User: The target is a DUF5615 domain-containing protein from Planctomycetota. What site does this nanobody face?

Target: MSQLRFFLDEDVYAAVAVALRRAGVDAVSTPEAGRLGESDESQLSWATAAGRAIVTFNVAHFARLHAECLQQGRDHAGIVVSAQRPVGETLRRLLALANAIDGDRMKNRLEFLSDW

Starting nanobody: EVQLVESGGGVVQPGGSLRLSCAASGFTISDAIMYWYRQAAGIERELIASIVDPDITLYVDSVKGRFTISRDNSENTMYLQMNSLRAEDTGLYYCAKLELDYGGGTDPNVEVKDVWGQGTLVTVSS

Structure prediction before any mutation:
Amino acid sequence: MSQLRFFLDEDVYAAVAVALRRAGVDAVSTPEAGRLGESDESQLSWATAAGRAIVTFNVAHFARLHAECLQQGRDHAGIVVSAQRPVGETLRRLLALANAIDGDRMKNRLEFLSDW
Amino acid sequence: EVQLVESGGGVVQPGGSLRLSCAASGFTISDAIMYWYRQAAGIERELIASIVDPDITLYVDSVKGRFTISRDNSENTMYLQMNSLRAEDTGLYYCAKLELDYGGGTDPNVEVKDVWGQGTLVTVSS
């Protein structure tokens, strides 16, 4: 029943996190969390420990990380991948996703923002 | 110029209903992300509901099941239907619109701003 919460990877503009919060979705950006320069593996681990789905424009690397988690039986709180998009479109699609899928359902899922 | 004008506030007994309106000008509400906020005396404004598209709405837990956000695109007006009102619902109700300010540049320079209405007072008292 928990609302989906996001952590935005470094390549997603921080304005998206601000706008998500204005619209009622809990979101934190990499700069706000003080995590600039962290590896993708570290970012996924941190987001998972914080109960947040990670949002990233690095599709290939995070798809590989997702597959590795499945193979190794490691849980994550969700991964959302997207091609690079304008801030407004990224925001609208993330709001649609958060409206449709809660945090429990997002666990261990890879979602493509193009589907939203 | 973008403007938002709230109306429909008033005095109502606990358990009663009110419908707030937010008349928009200077933009098309169907293209916008809009919200209702409320502010009780001595407290910061709090988000209560958001609408993104006709079918995408978000509510805070304290109003779920009691409040409904909607819009009428033909009237360019957003609404907040408030049912089962409680004393703690008393406050100034503001509508707002998300504004992305690109500052004459690209997405890295985007600033998130809100355009606010003036507010309409709702008082729930026995």

Expert: The site is a mostly helical, largely nonpolar surface, including target Ala19, Val87, Leu91 and Leu95, along with charged residues and neighbouring loops. All structures and binding outcomes here are computed predictions, not measurements. Numbering runs sequentially along each chain, without an antibody scheme.

User: Taking the starting nanobody as the current lead, explain how p.Pro108Tyr changes binding.

Expert: It boosts predicted binding and becomes the current lead. In the binder's CDR3, Pro108 rests against target Tyr13. Tyrosine keeps that contact and adds hydrogen bonds to target Gln84 and the Asp11 backbone, probably helping by reaching polar groups that proline cannot.

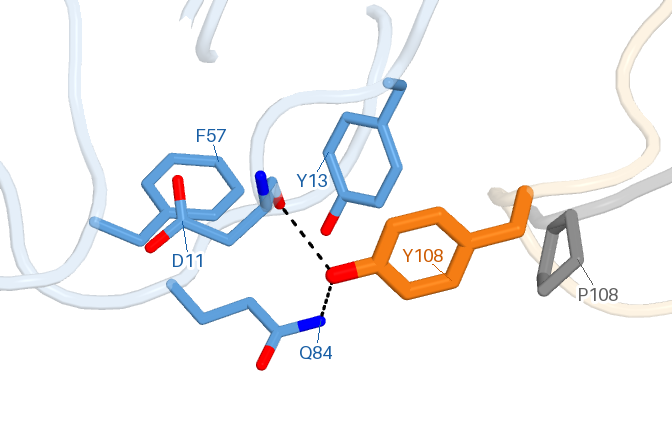
Binder p.Pro108Tyr near target Asp11, Tyr13 and Gln84, with the old side chain gray, the new one orange and target residues blue. In every panel, a dashed line is a polar contact in that particular model; the discussion ignores those that don't recur across predictions.

User: What does p.Leu58Phe + p.Asp107Glu do to the strength of the complex?

Expert: It is predicted to strengthen it, and both mutations carry forward. In CDR2, Leu58 touches only target Asn99, whereas phenylalanine also covers Val25, Leu95 and Ala98. In CDR3, the longer Glu107 keeps aspartate's contacts with target Tyr13 and Val87, adding Pro86 and a hydrogen bond to the Val87 backbone. Either mutation could supply the gain.

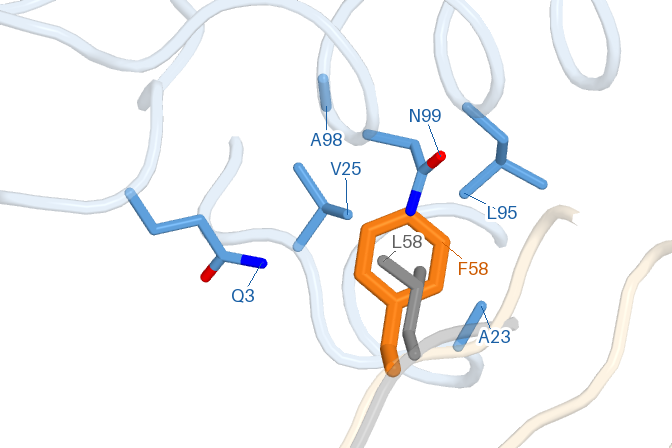
Binder p.Leu58Phe with target Val25, Leu95, Ala98 and Asn99.

User: Tell me whether p.Tyr35Gly + p.Val52Ala + p.Tyr102Leu + p.Glu107Arg improves affinity.

Expert: No, predicted affinity drops sharply, so the current lead stays. No reliable binding arrangement emerges. In the lead, binder Tyr35 lies against target Arg22 and Ala23, binder Val52 meets target Leu95, and binder Tyr102 grazes target Val87 and Gly88. Shrinking these side chains may remove packing, while arginine reverses Glu107's charge, but the effects cannot be separated.

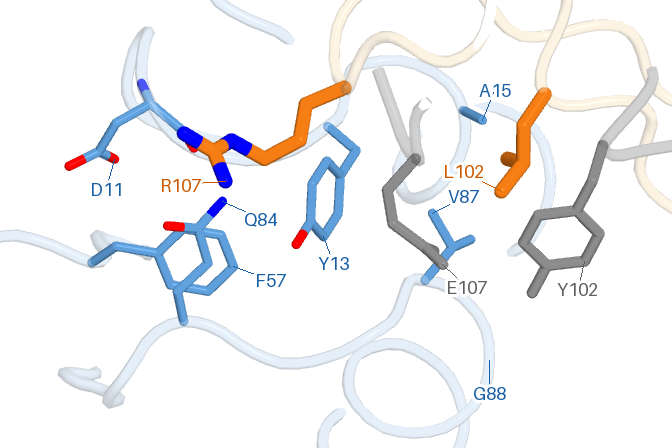
Binder p.Tyr102Leu + p.Glu107Arg overlaid on the earlier pose, with target Tyr13, Val87 and Gly88.

User: How would p.Phe58Met + p.Val112Tyr change the interaction?

Expert: It would be expected to weaken it greatly, and is set aside. The variant cannot be placed with confidence. Binder Val112 nestles among target Ala15, Val18, Ala19 and Arg22, where tyrosine may be too bulky. Methionine also gives up the flat packing face of binder Phe58.

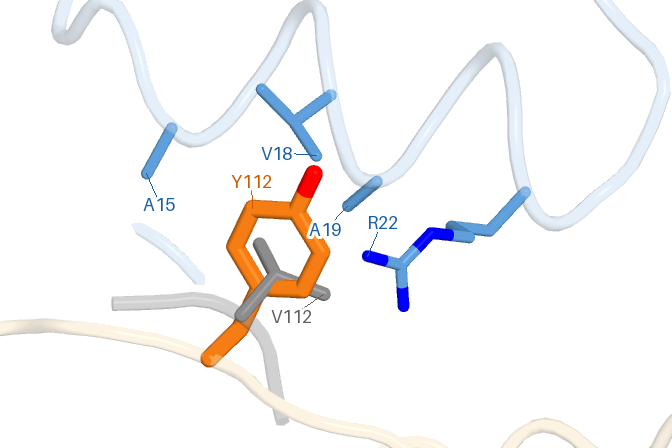
Binder p.Val112Tyr overlaid on the earlier pose, with target Ala15, Val18, Ala19 and Arg22.

User: Would the p.Glu107Leu + p.Tyr108Pro variant outcompete the current lead?

Expert: No, it is predicted to lose. Binder Leu107 makes no lasting contact, and Pro108 only brushes target Tyr13. The hydrogen bonds to target Asp11, Gln84 and Val87 disappear, which plausibly loosens this part of CDR3.

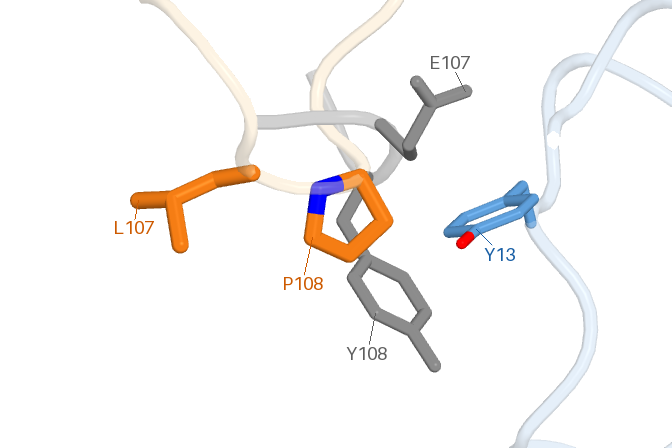
Binder p.Glu107Leu + p.Tyr108Pro beside target Tyr13, with the old binder overlaid on the new pose.

User: Explain briefly how p.Phe58His + p.Tyr108Phe changes binding.

Expert: It severely erodes predicted binding, so neither mutation is kept. With no dependable complex to inspect, the reasons are guesses: histidine is more polar than the binder's Phe58 ring against target Val25 and Leu95, and phenylalanine lacks the hydroxyl that binder Tyr108 offers near target Asp11 and Gln84.

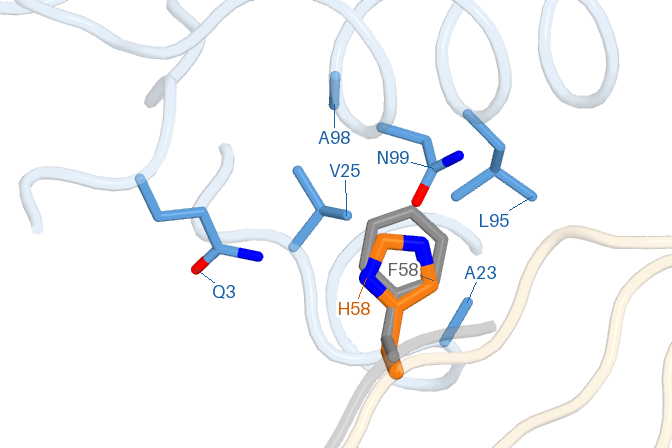
Binder p.Phe58His with target Val25, Leu95 and Ala98.

User: What does p.Ile33Val + p.Glu107Tyr + p.Val110Pro + p.Asp114Leu do to the complex?

Expert: It greatly weakens the modelled complex, and the current lead stands. The new contacts are uncertain. Besides replacing Glu107, this round shortens CDR1's Ile33, which meets target Leu91 and Arg92, and puts a rigid proline where binder Val110 meets target Ala15 and Val87. It also removes binder Asp114's salt bridge to target Arg22. Any of these could matter.

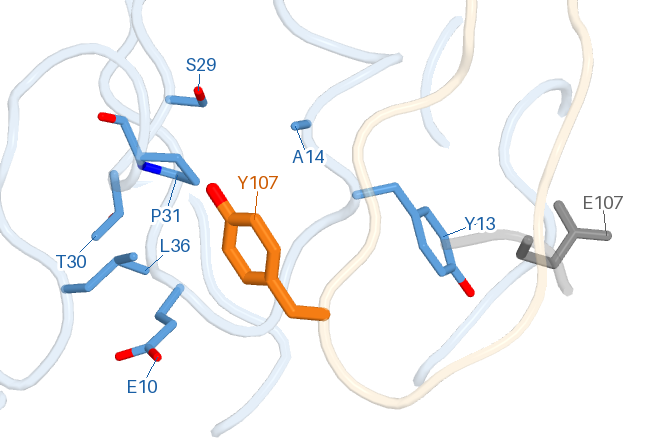
Binder p.Glu107Tyr overlaid on the earlier pose, with target Glu10, Tyr13 and Pro31.

User: Does p.Leu100Phe improve affinity?

Expert: No, predicted affinity is about steady, and the mutation is not adopted. CDR3's Leu100 touches target Val87, and phenylalanine extends to Ala19 and Leu91. Binder Tyr102 and Tyr108 gain packing against target Val87 and Asp11 respectively, while binder Val110 loses target Ala15. The contacts don't explain why broader packing brings no clear benefit.

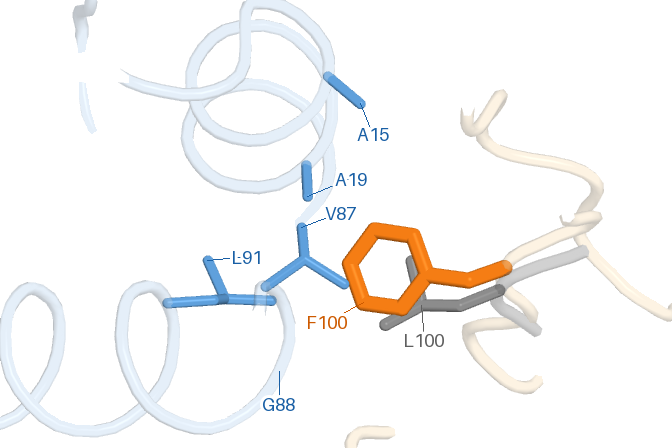
Binder p.Leu100Phe with target Ala19, Val87 and Leu91.

User: How would p.Phe58Ser + p.Val110Leu change the interaction?

Expert: The prediction is a much weaker interaction, so the pair is dropped. No trustworthy arrangement is found. Small, polar serine probably cannot cover the nonpolar patch under binder Phe58, and leucine may fit differently from valine against target Ala15 and Val87.

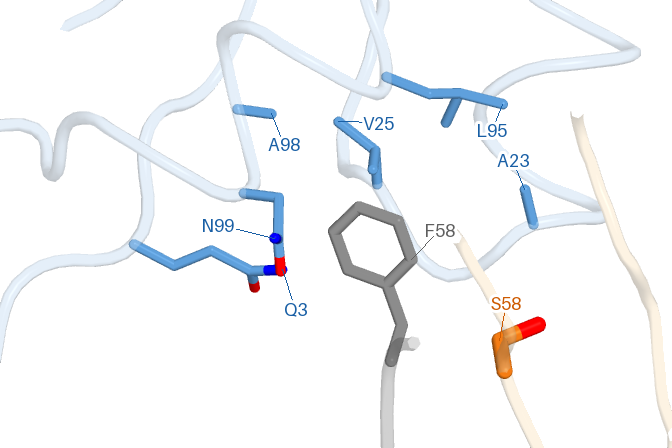
Binder p.Phe58Ser with target Val25, Leu95 and Ala98.

User: Would p.Val110Ala outcompete the current lead?

Expert: No, it is expected to lose by a wide margin. Valine contacts target Ala15 and Val87, while alanine merely skims Ala15. Binder Glu107 also loses its packing and hydrogen bond with target Val87, and binder Tyr108 its bond to target Gln84. In this sequence, valine's branches seem to brace the surrounding loop.

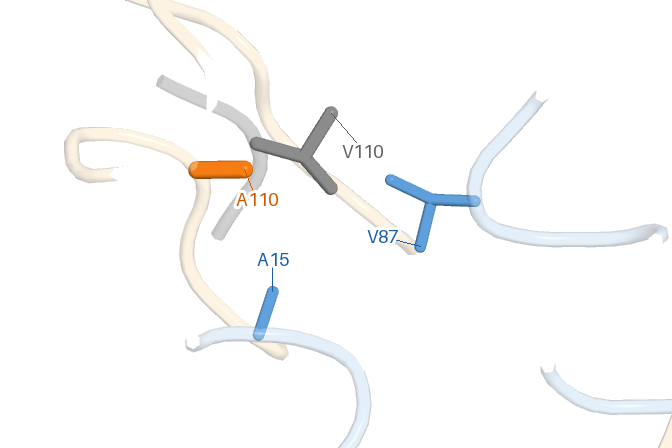
Binder p.Val110Ala with target Ala15 and Val87.

User: How does p.Val112Phe change binding?

Expert: It erodes computed binding heavily, so valine stays. The variant has no convincing placement. Binder Val112 sits close against the target helix bearing Ala15, Val18, Ala19 and Arg22, probably leaving no room for a ring. That also fits the round with tyrosine here.

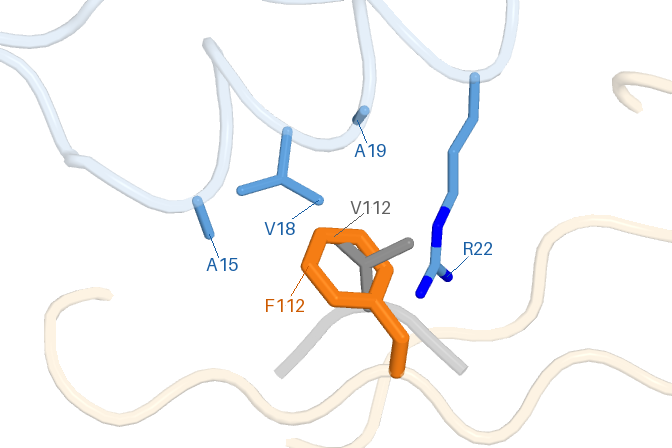
Binder p.Val112Phe with target Ala15, Val18, Ala19 and Arg22.

User: What does p.Asp114Lys do to the strength of the complex?

Expert: It is predicted to weaken it greatly, and is discarded. Binder Asp114 pairs its negative charge with target Arg22. Lysine's position is unresolved, but it cannot form that salt bridge and would probably repel the arginine.

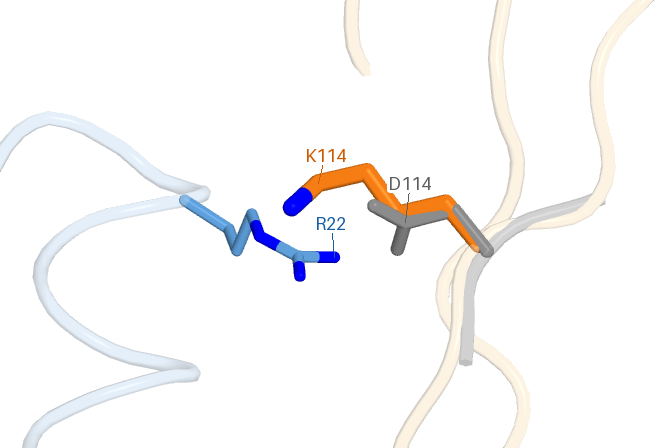
Binder p.Asp114Lys overlaid on the earlier pose, with target Arg22.

User: Tell me whether p.Asp55Asn + p.Tyr108Ser improves affinity.

Expert: No, modelled affinity is roughly unchanged, and the current lead remains. CDR2's Asp55 hardly reaches target Asn99, whereas Asn55 hydrogen-bonds to it through the binder backbone. Binder Ser108 still touches target Tyr13 but lacks tyrosine's bonds to Asp11 and Gln84. A gain may offset a loss, or both may be minor.

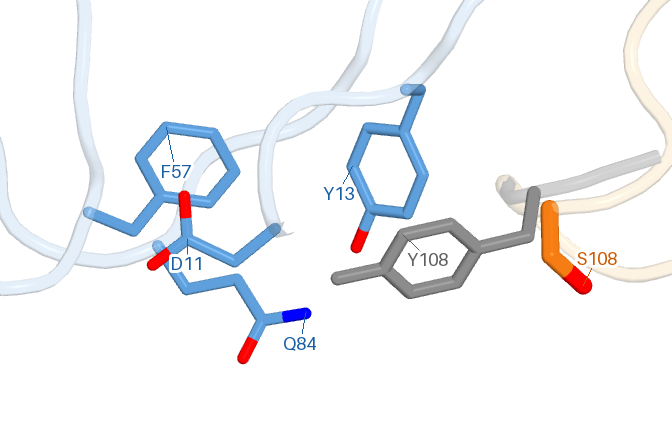
Binder p.Tyr108Ser with target Asp11, Tyr13 and Gln84.

User: How would p.Phe58Val + p.Leu100Trp + p.Tyr102Ile + p.Tyr108Trp change the interaction?

Expert: It would weaken the predicted interaction drastically, so none is retained. The binder's placement becomes unreliable. Valine has less reach than Phe58, and the tryptophans may crowd target Val87 and Tyr13. Binder Tyr102 has only glancing contacts to lose, but no single mutation can be blamed.

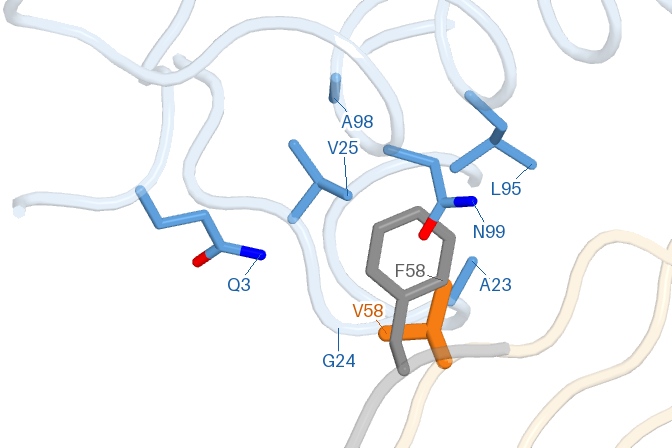
Binder p.Phe58Val with target Val25, Leu95 and Ala98.

User: Would p.Asp55Thr + p.Ile56Val + p.Leu100Phe + p.Val110Ala outcompete the current lead?

Expert: Yes, the prediction suggests so, and it becomes the current lead. Binder Thr55 replaces a faint contact with a hydrogen bond from its backbone to target Asn99. Binder Val56 keeps isoleucine's contacts with target Ala96 and Asn99 and adds Leu95. Binder Phe100 spreads beyond target Val87 to Ala15, Ala19 and Leu91.

Binder Ala110 only grazes target Ala15, and binder Val112 loses it, but binder Tyr102 and Tyr108 gain packing on target Val87 and Asp11 respectively. Alone, p.Val110Ala is very unfavorable and p.Leu100Phe neutral. The larger ring may fill space that alanine vacates, though the CDR2 mutations could also account for the gain.

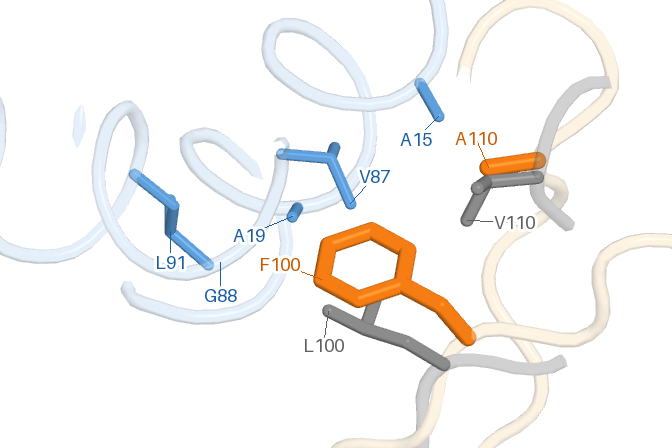
Binder p.Leu100Phe + p.Val110Ala with target Ala15, Ala19, Val87 and Leu91.

User: Which design is best overall?

Expert: That one, which is predicted to bind far better than the start. It carries p.Asp55Thr + p.Ile56Val + p.Leu58Phe + p.Leu100Phe + p.Asp107Glu + p.Pro108Tyr + p.Val110Ala.

Final nanobody: EVQLVESGGGVVQPGGSLRLSCAASGFTISDAIMYWYRQAAGIERELIASIVDPTVTFYVDSVKGRFTISRDNSENTMYLQMNSLRAEDTGLYYCAKLEFDYGGGTEYNAEVKDVWGQGTLVTVSS

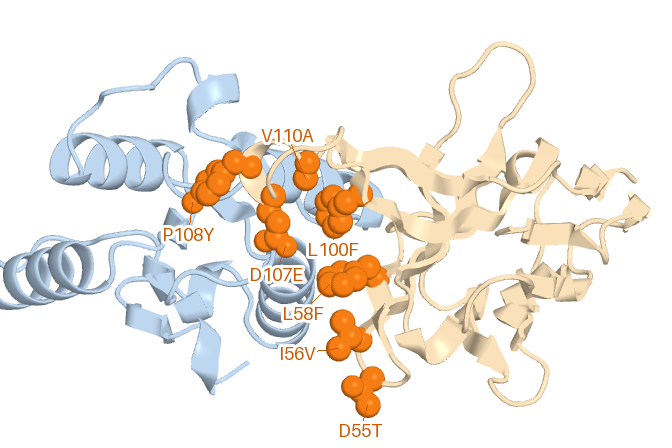
The whole final complex, target pale blue and binder pale orange, with side chains that differ from the start as orange spheres.

User: What does this target want from a binder?

Expert: The predictions favor nonpolar packing across its helices. That means binder Phe58 over target Val25, Leu95 and Ala98, supported by binder Ile33, Val52 and Val56, and a compact binder Val112 against target Val18 and Ala19. Binder Phe100 suits the patch at target Val87 and Leu91, though a gain appears only in combination.

They also favor polar partners around that packing: an acidic binder Asp114 for target Arg22, with binder Tyr35 alongside, and binder Glu107 at the target's Val87 backbone. Binder Tyr108, reaching target Asp11 and Gln84, is preferred to proline, although serine is tolerated alongside p.Asp55Asn.

On the binder, they argue against an aromatic ring at 112, a positive charge at 114 and shrinking Val110 on its own. Replacing Phe58 or Glu107 also looks risky, though that evidence comes entirely from rounds with several mutations.